A minibinder for the YdhG-like domain-containing protein from Burkholderiales has to cover a chemically mixed surface. Hydrophobic and aromatic side chains lie among acidic and basic ones, spread over strands, helices and loops, so a 64-residue chain must bury greasy surface without stranding polar groups. Everything said here about structures and binding comes from computation, with nothing measured.

The target sequence: MVTLDEAIKWGHLVYLSNGPVLLIRAEESRVLFGFWRGQRLREMDPLLKPGGKYEMATKEFREGDEVNAVLSRRLAKEAVRLNKTLGDPTKL

The starting binder: IRRANARLIRRLMEILDGLPLTVNPEAAARFDPGAPIGPDDPFEEPPEYSAEEIARVVRRIRAQ

Predicted structure:
Amino acid sequence: MVTLDEAIKWGHLVYLSNGPVLLIRAEESRVLFGFWRGQRLREMDPLLKPGGKYEMATKEFREGDEVNAVLSRRLAKEAVRLNKTLGDPTKL
Amino acid sequence: IRRANARLIRRLMEILDGLPLTVNPEAAARFDPGAPIGPDDPFEEPPEYSAEEIARVVRRIRAQ
Repeated sequence: MVTLDEAIKWGHLVYLSNGPVLLIRAEESRVLFGFWRGQRLREMDPLLKPGGKYEMATKEFREGDEVNAVLSRRLAKEAVRLNKTLGDPTKL
Repeated sequence: IRRANARLIRRLMEILDGLPLTVNPEAAARFDPGAPIGPDDPFEEPPEYSAEEIARVVRRIRAQ
């Protein structure tokens, strides 16, 4: 069983498991869905755009966009697995 | 926070609830705007909404 903690940090909704996994960042015109190891997830979702610290990559959603539930769950599961196998993405 | 953004946040939270995960209710219920934990924010630009504003949206979504 995998535990995913939810917290609010830096004005974002953050999910953690063995370190930070993903965030949801609200902006005026979009919502960002970002992963600390998101650069490794680009093969699963090419819309993830590298940017920010660590291996961060983010995908934006704007009004009217649909969120692919299957893909989003697969991304989150893989990101959790990476933290378990590689450790906290903010260390090193 | 605009209604469209709140709907997107709710949708993402619903999707994540479909995972085999345990949400820490203490962390989710706690407002933490000034955590002194270092500069590990992955973005260089300041947030557009305060932690209090985001917490309010999250609490509303969780109450539904």

In the starting model, the binder's first helix lies across a hydrophobic patch that includes target I24, V31, F33 and F61. A short strand follows, then a long loop reaches target W10 and R25, and the last helix meets target I8 and L13. Each design mutates the parent sequence, the best so far, and is compared with it. Mutations always refer to the binder.

With I9L+L21V+I54L, computed binding goes down. In the first helix, residue 9 trades target V31 for I24. The strand's V21 adds target Y15, and L54 in the last helix adds target H12. Meanwhile, the binder's loop loses its contact with target W10 at D41 and P42, and with W36 at P42. That may outweigh the gains, though no single mutation can be blamed.

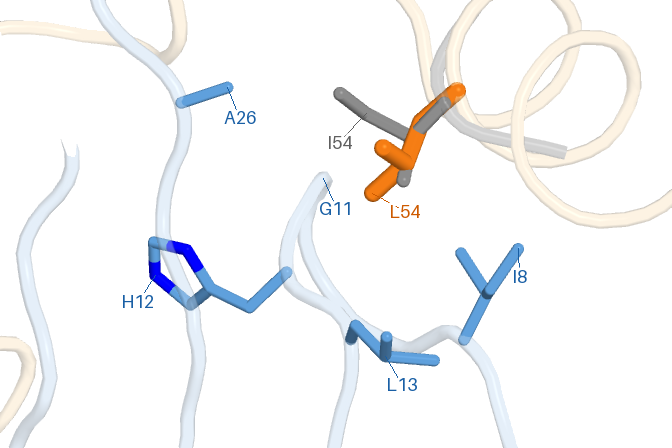
I54L near target I8, G11, H12 and L13, with the old side chain gray, the new one orange and target residues blue. The close-ups each come from a single predicted structure, whose polar contacts are dashed; a bond that most other predictions lack is treated as absent in the text.

R11I, in the first helix, is predicted to be harmful. Isoleucine touches target V67 just as arginine does, so the contacts offer little explanation. Arginine may suit this spot because its carbon chain can meet the valine while its charged tip stays in water.

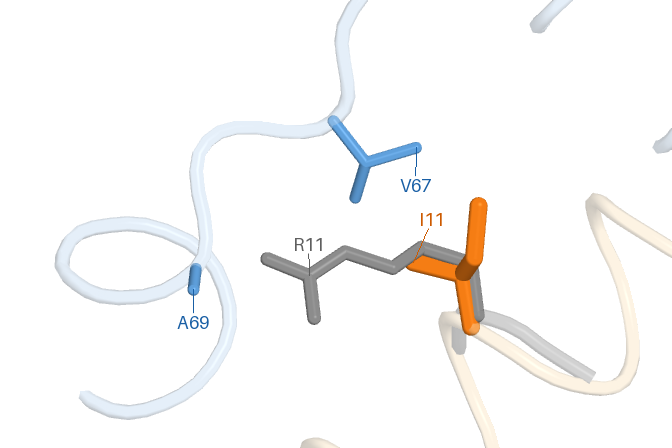
R11I beside target V67 and A69.

L8K+P42I+E45F makes the binder less likely to bind, by the model. K8 keeps target V31 and F61 and hydrogen bonds to the backbone of target D65, but brings a charge to a hydrophobic patch. In the loop, F45 rests against target R25, which the glutamate only grazes. I42 keeps target W10 and W36 while giving up L23, M56 and the proline's backbone hydrogen bond with K53, a plausible part of the cost.

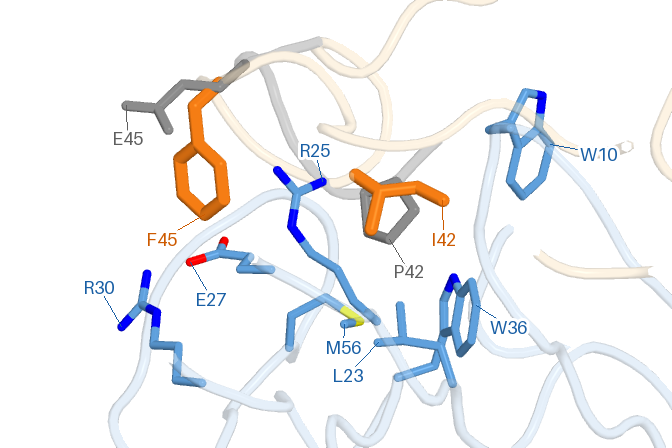
P42I and E45F with target W10, L23, R25, W36 and M56.

V23N leaves predicted affinity about where it is. The strand's valine leans on target E6, whereas asparagine finds no lasting partner, which suggests that this contact contributes little. The parent sequence stays.

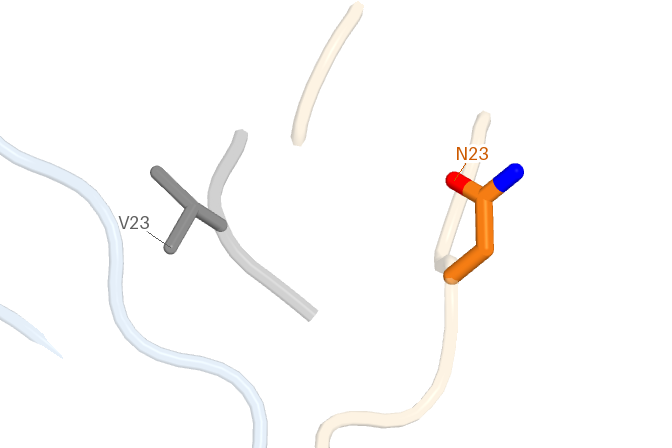
V23N, with the old binder overlaid on the new pose and no target residue near enough to draw.

The calculation disfavors P47I. The loop's proline sits against target W10, while isoleucine lies by target A26, E27 and E28, with a backbone hydrogen bond to A26, and the binder docks differently. Proline restricts the backbone, so it may help hold the loop in its original arrangement.

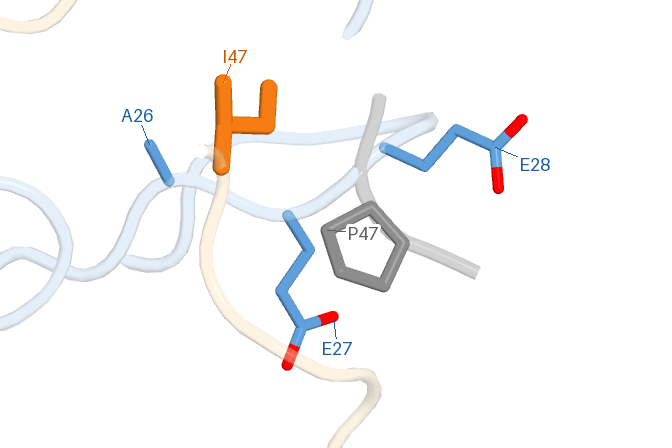
P47I near target A26, E27 and E28, with the old binder overlaid on the new pose.

For L12V+L21W+P42F, predicted affinity is lower. The shorter V12 still meets target I24 and F33 but no longer reaches F61. W21 spreads onto target V2, A76, K77 and V80. F42 gains target G52 and Y54 but loses W10, L23 and the backbone bond with K53. The added aromatic surface apparently fails to make up for these losses.

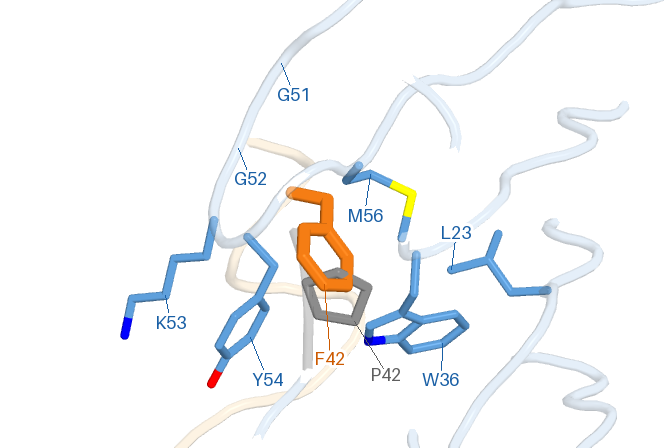
P42F among target L23, W36, G52, K53, Y54 and M56.

I54L on its own is predicted to be harmless, with no gain to carry forward. Leucine keeps target I8 and exchanges G11 for H12 and L13, so either hydrophobic shape seems to fit. The earlier drop with I9L+L21V+I54L therefore probably involves the other mutations or their combination.

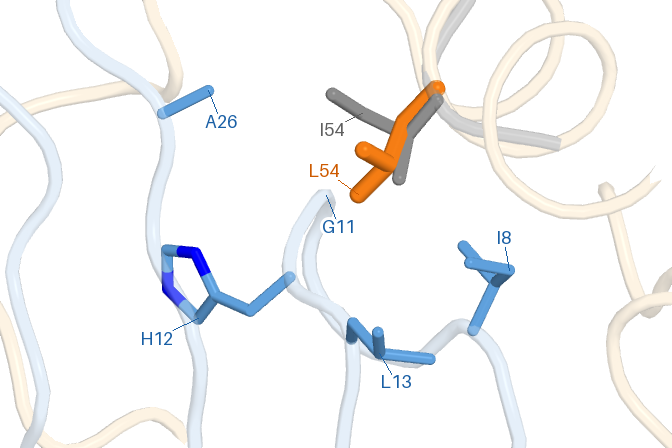
I54L alongside target I8, G11, H12 and L13.

Computed binding hardly moves with L21R. Leucine lies against target L4, while arginine only brushes target V2 and L4, and binder D40 gains a hydrogen bond to target Y54. A large hydrophobic side chain appears dispensable at this strand position, and the parent sequence is unchanged.

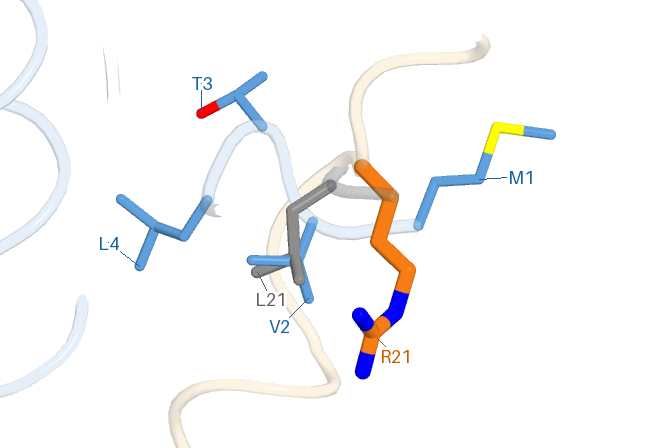
L21R next to target M1, V2, T3 and L4.

D40N is also neutral in the calculation and is not kept. Both side chains merely skim target W10 and Y54, so removing this loop charge changes little locally. Elsewhere, binder F31 gains target L16 and P20, while binder R2 loses its salt bridge with target E28.

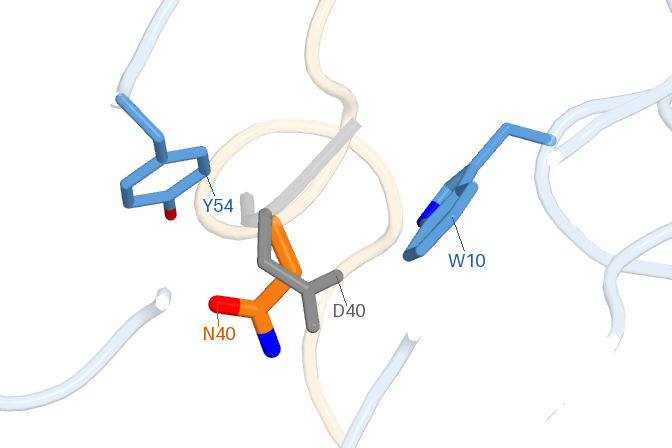
D40N near target W10 and Y54.

With N5P+P20G+L21V, predicted affinity is higher, and this design becomes the parent sequence. P5, in the first helix, gives up the asparagine's hydrogen bond to the backbone of target E27. V21 moves from target L4 to E6 and Y15. Where P20 makes only glancing contact, G20 forms a backbone hydrogen bond with target L4, and binder T22 and N24 form backbone bonds with target E6.

This pattern resembles two strands pairing edge to edge. Glycine supplies the backbone NH that proline lacks, and valine favors extended strands, so better pairing is a reasonable explanation. The mutations arrive together, however, and L21V also appears in a disfavored design, so none earns the credit alone.

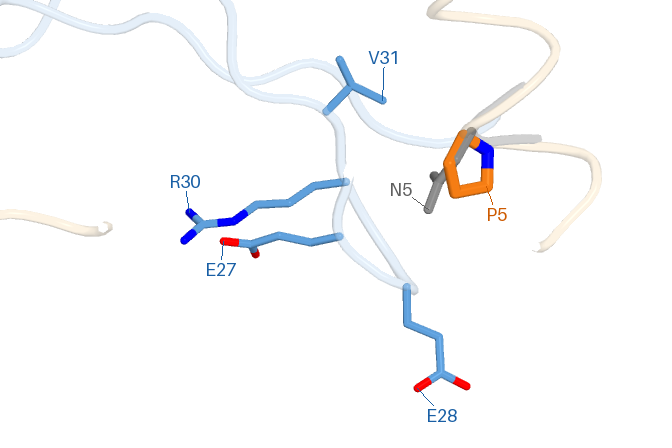
N5P with target E27, E28, R30 and V31.

R2N+P39H+R62H makes little difference to computed binding, so the parent sequence stands. N2 replaces a salt bridge to target E28 with a hydrogen bond to its backbone, and H62 replaces the salt bridge to target E6 with a hydrogen bond. Loop residue 39 has no consistent partner in either form. Neutral polar groups seem able to stand in for these arginines.

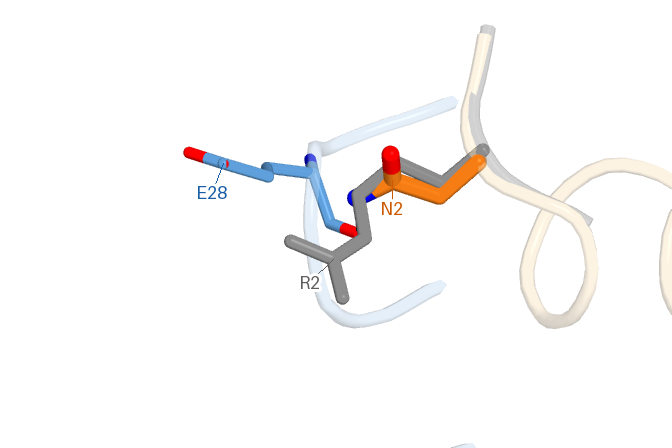
R2N beside target E28.

A27E+P36A+D41N is about as likely to bind as the parent sequence, by the model, and is set aside. E27, in the binder's second helix, trades contact with target D5 for a salt bridge with K9. In the loop, N41 settles against target W10 and A36 grazes it. Binder N24 loses its hydrogen bonds to target D5 and E6, so gains and losses may cancel.

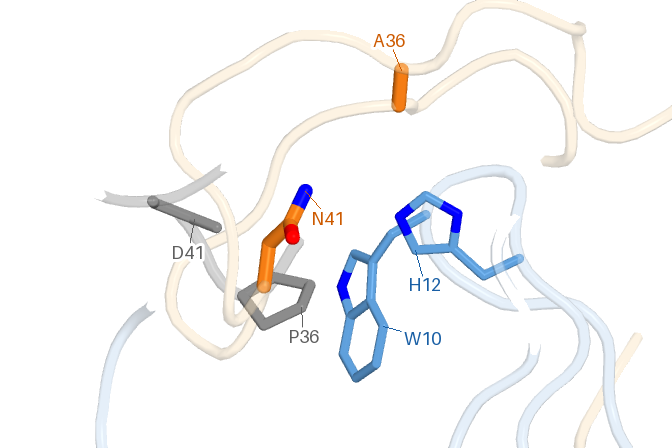
D41N and P36A near target W10 and H12, with the old binder overlaid on the new pose.

D41S is predicted to be helpful and joins the parent sequence. The aspartate has no stable partner in the preceding model, whereas serine nestles against target W10 and its backbone hydrogen bonds to target K53. Binder P47 regains target W10, and binder F43 exchanges target L32 for M56. A small, uncharged residue may let the loop seat more closely. Touching the tryptophan is probably not the whole story, since N41 does so in a design with no net gain.

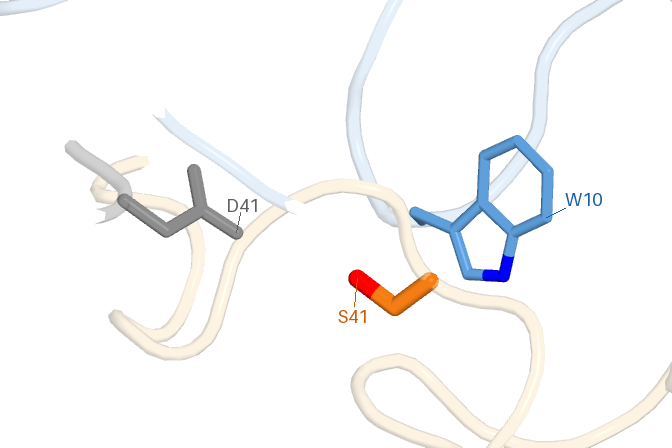
D41S beside target W10, with the old binder overlaid on the new pose.

Under A29G+A35D+P36E, computed binding falls. None of these positions has much contact before or after: D35 just brushes target K9, and G29 and E36 have no regular partner. Yet binder I9, V21 and N24 lose interactions with target V31, E6 and D5, respectively. The effect may be indirect, since glycine can weaken the second helix and removing proline can loosen the loop.

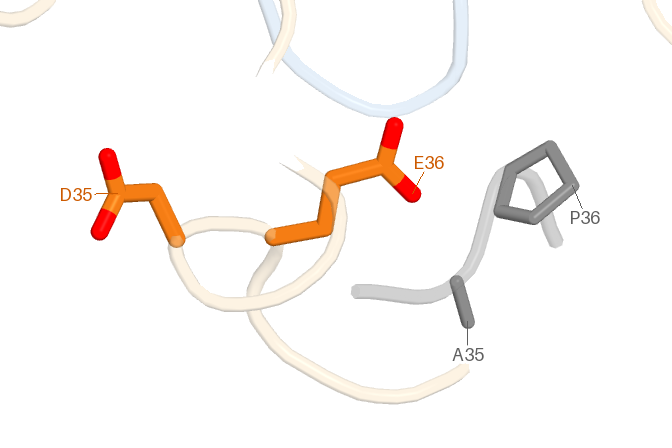
A35D and P36E, with the old binder overlaid on the new pose and no target residue within drawing range.

G38S has no appreciable effect on predicted affinity and is not retained. The loop's glycine only skirts target K53, and serine makes no persistent contact, consistent with a peripheral position. A new salt bridge between binder D32 and target K9 brings no evident benefit.

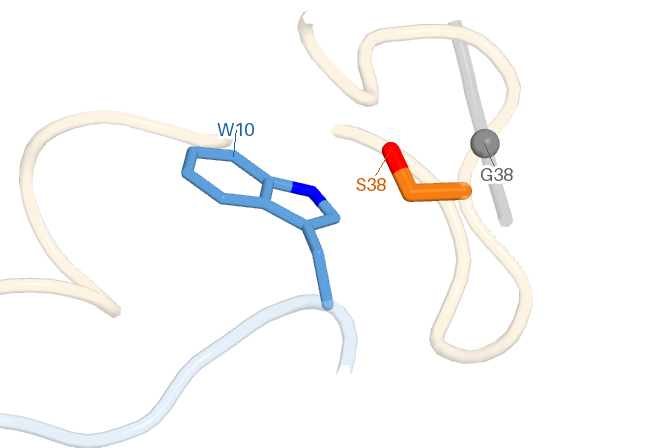
G38S near target W10.

A4S+L12A+E48A is strongly disfavored by the calculation. S4 loses target E63. In the loop, A48 removes a negative charge near target E27 but also loses the hydrogen bond to the backbone of target E28. Where L12 fills the patch formed by target I24, F33, F61 and V67, alanine reaches only I24 and V31. The binder shifts, and its L8 also leaves target F61. Underfilling this patch is a likely contributor, in line with the design containing L12V, although neither mutation is tested alone.

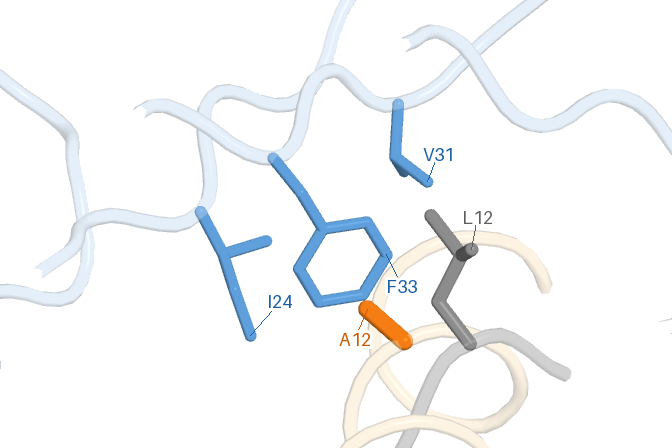
L12A with target I24, V31 and F33, with the old binder overlaid on the new pose.

With L16K+F43V+P47W, predicted affinity is far lower, and the model cannot place the binder reliably, so only the old contacts can guide an explanation. Lysine puts a charge where L16 meets target Y15 and L22. Valine removes the ring that spans target H12, L23, R25, M56 and T58. Tryptophan adds bulk where P47 fits against target W10 and G11. Any of these could disrupt the interface.

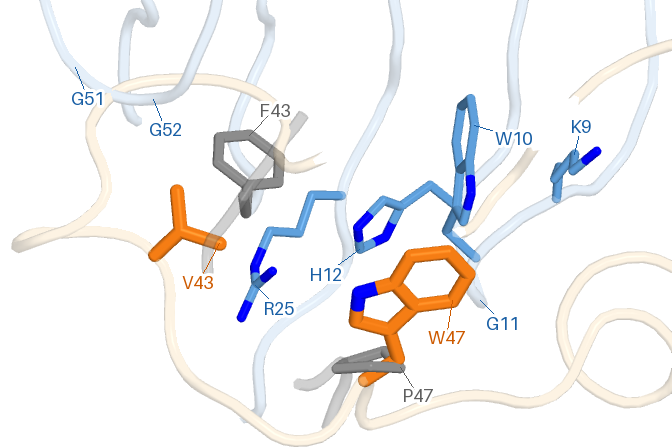
F43V and P47W near target W10, G11, H12 and R25, with the variant overlaid on the earlier design's pose.

The best design overall carries N5P+P20G+L21V+D41S. Its modelled interface is confident, and by the model it is much more likely to bind than the starting binder.

Its sequence: IRRAPARLIRRLMEILDGLGVTVNPEAAARFDPGAPIGPDSPFEEPPEYSAEEIARVVRRIRAQ

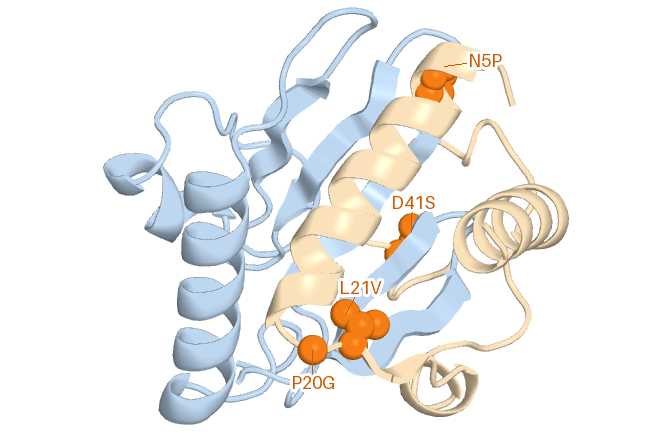
The final complex, with the target pale blue, the binder pale orange and side chains that differ from the start as orange spheres.

For this target, the predictions favor a hydrophobic helix face, a paired strand and a closely seated loop. On the helix, keep leucines at binder positions 8, 12 and 16 to cover target Y15, L22, I24, V31, F33 and F61, with arginine preferred to isoleucine at 11. Along binder residues 20 to 24, keep the backbone available to target L4 and E6, as in the design with G20 and V21. In the loop, the favored set is a small, neutral S41, prolines at 42 and 47 against target W10, and an aromatic F43 by target L23 and R25.

Binder positions 2, 23, 38, 39, 40, 54 and 62 tolerate the substitutions tried. The calculations argue against shrinking or charging the helix leucines, shrinking F43, replacing P42 or P47 with larger side chains, and loosening the second helix and its following loop, though most of that evidence comes from combined mutations. Extra bulk or an additional salt bridge does not by itself promise higher predicted affinity.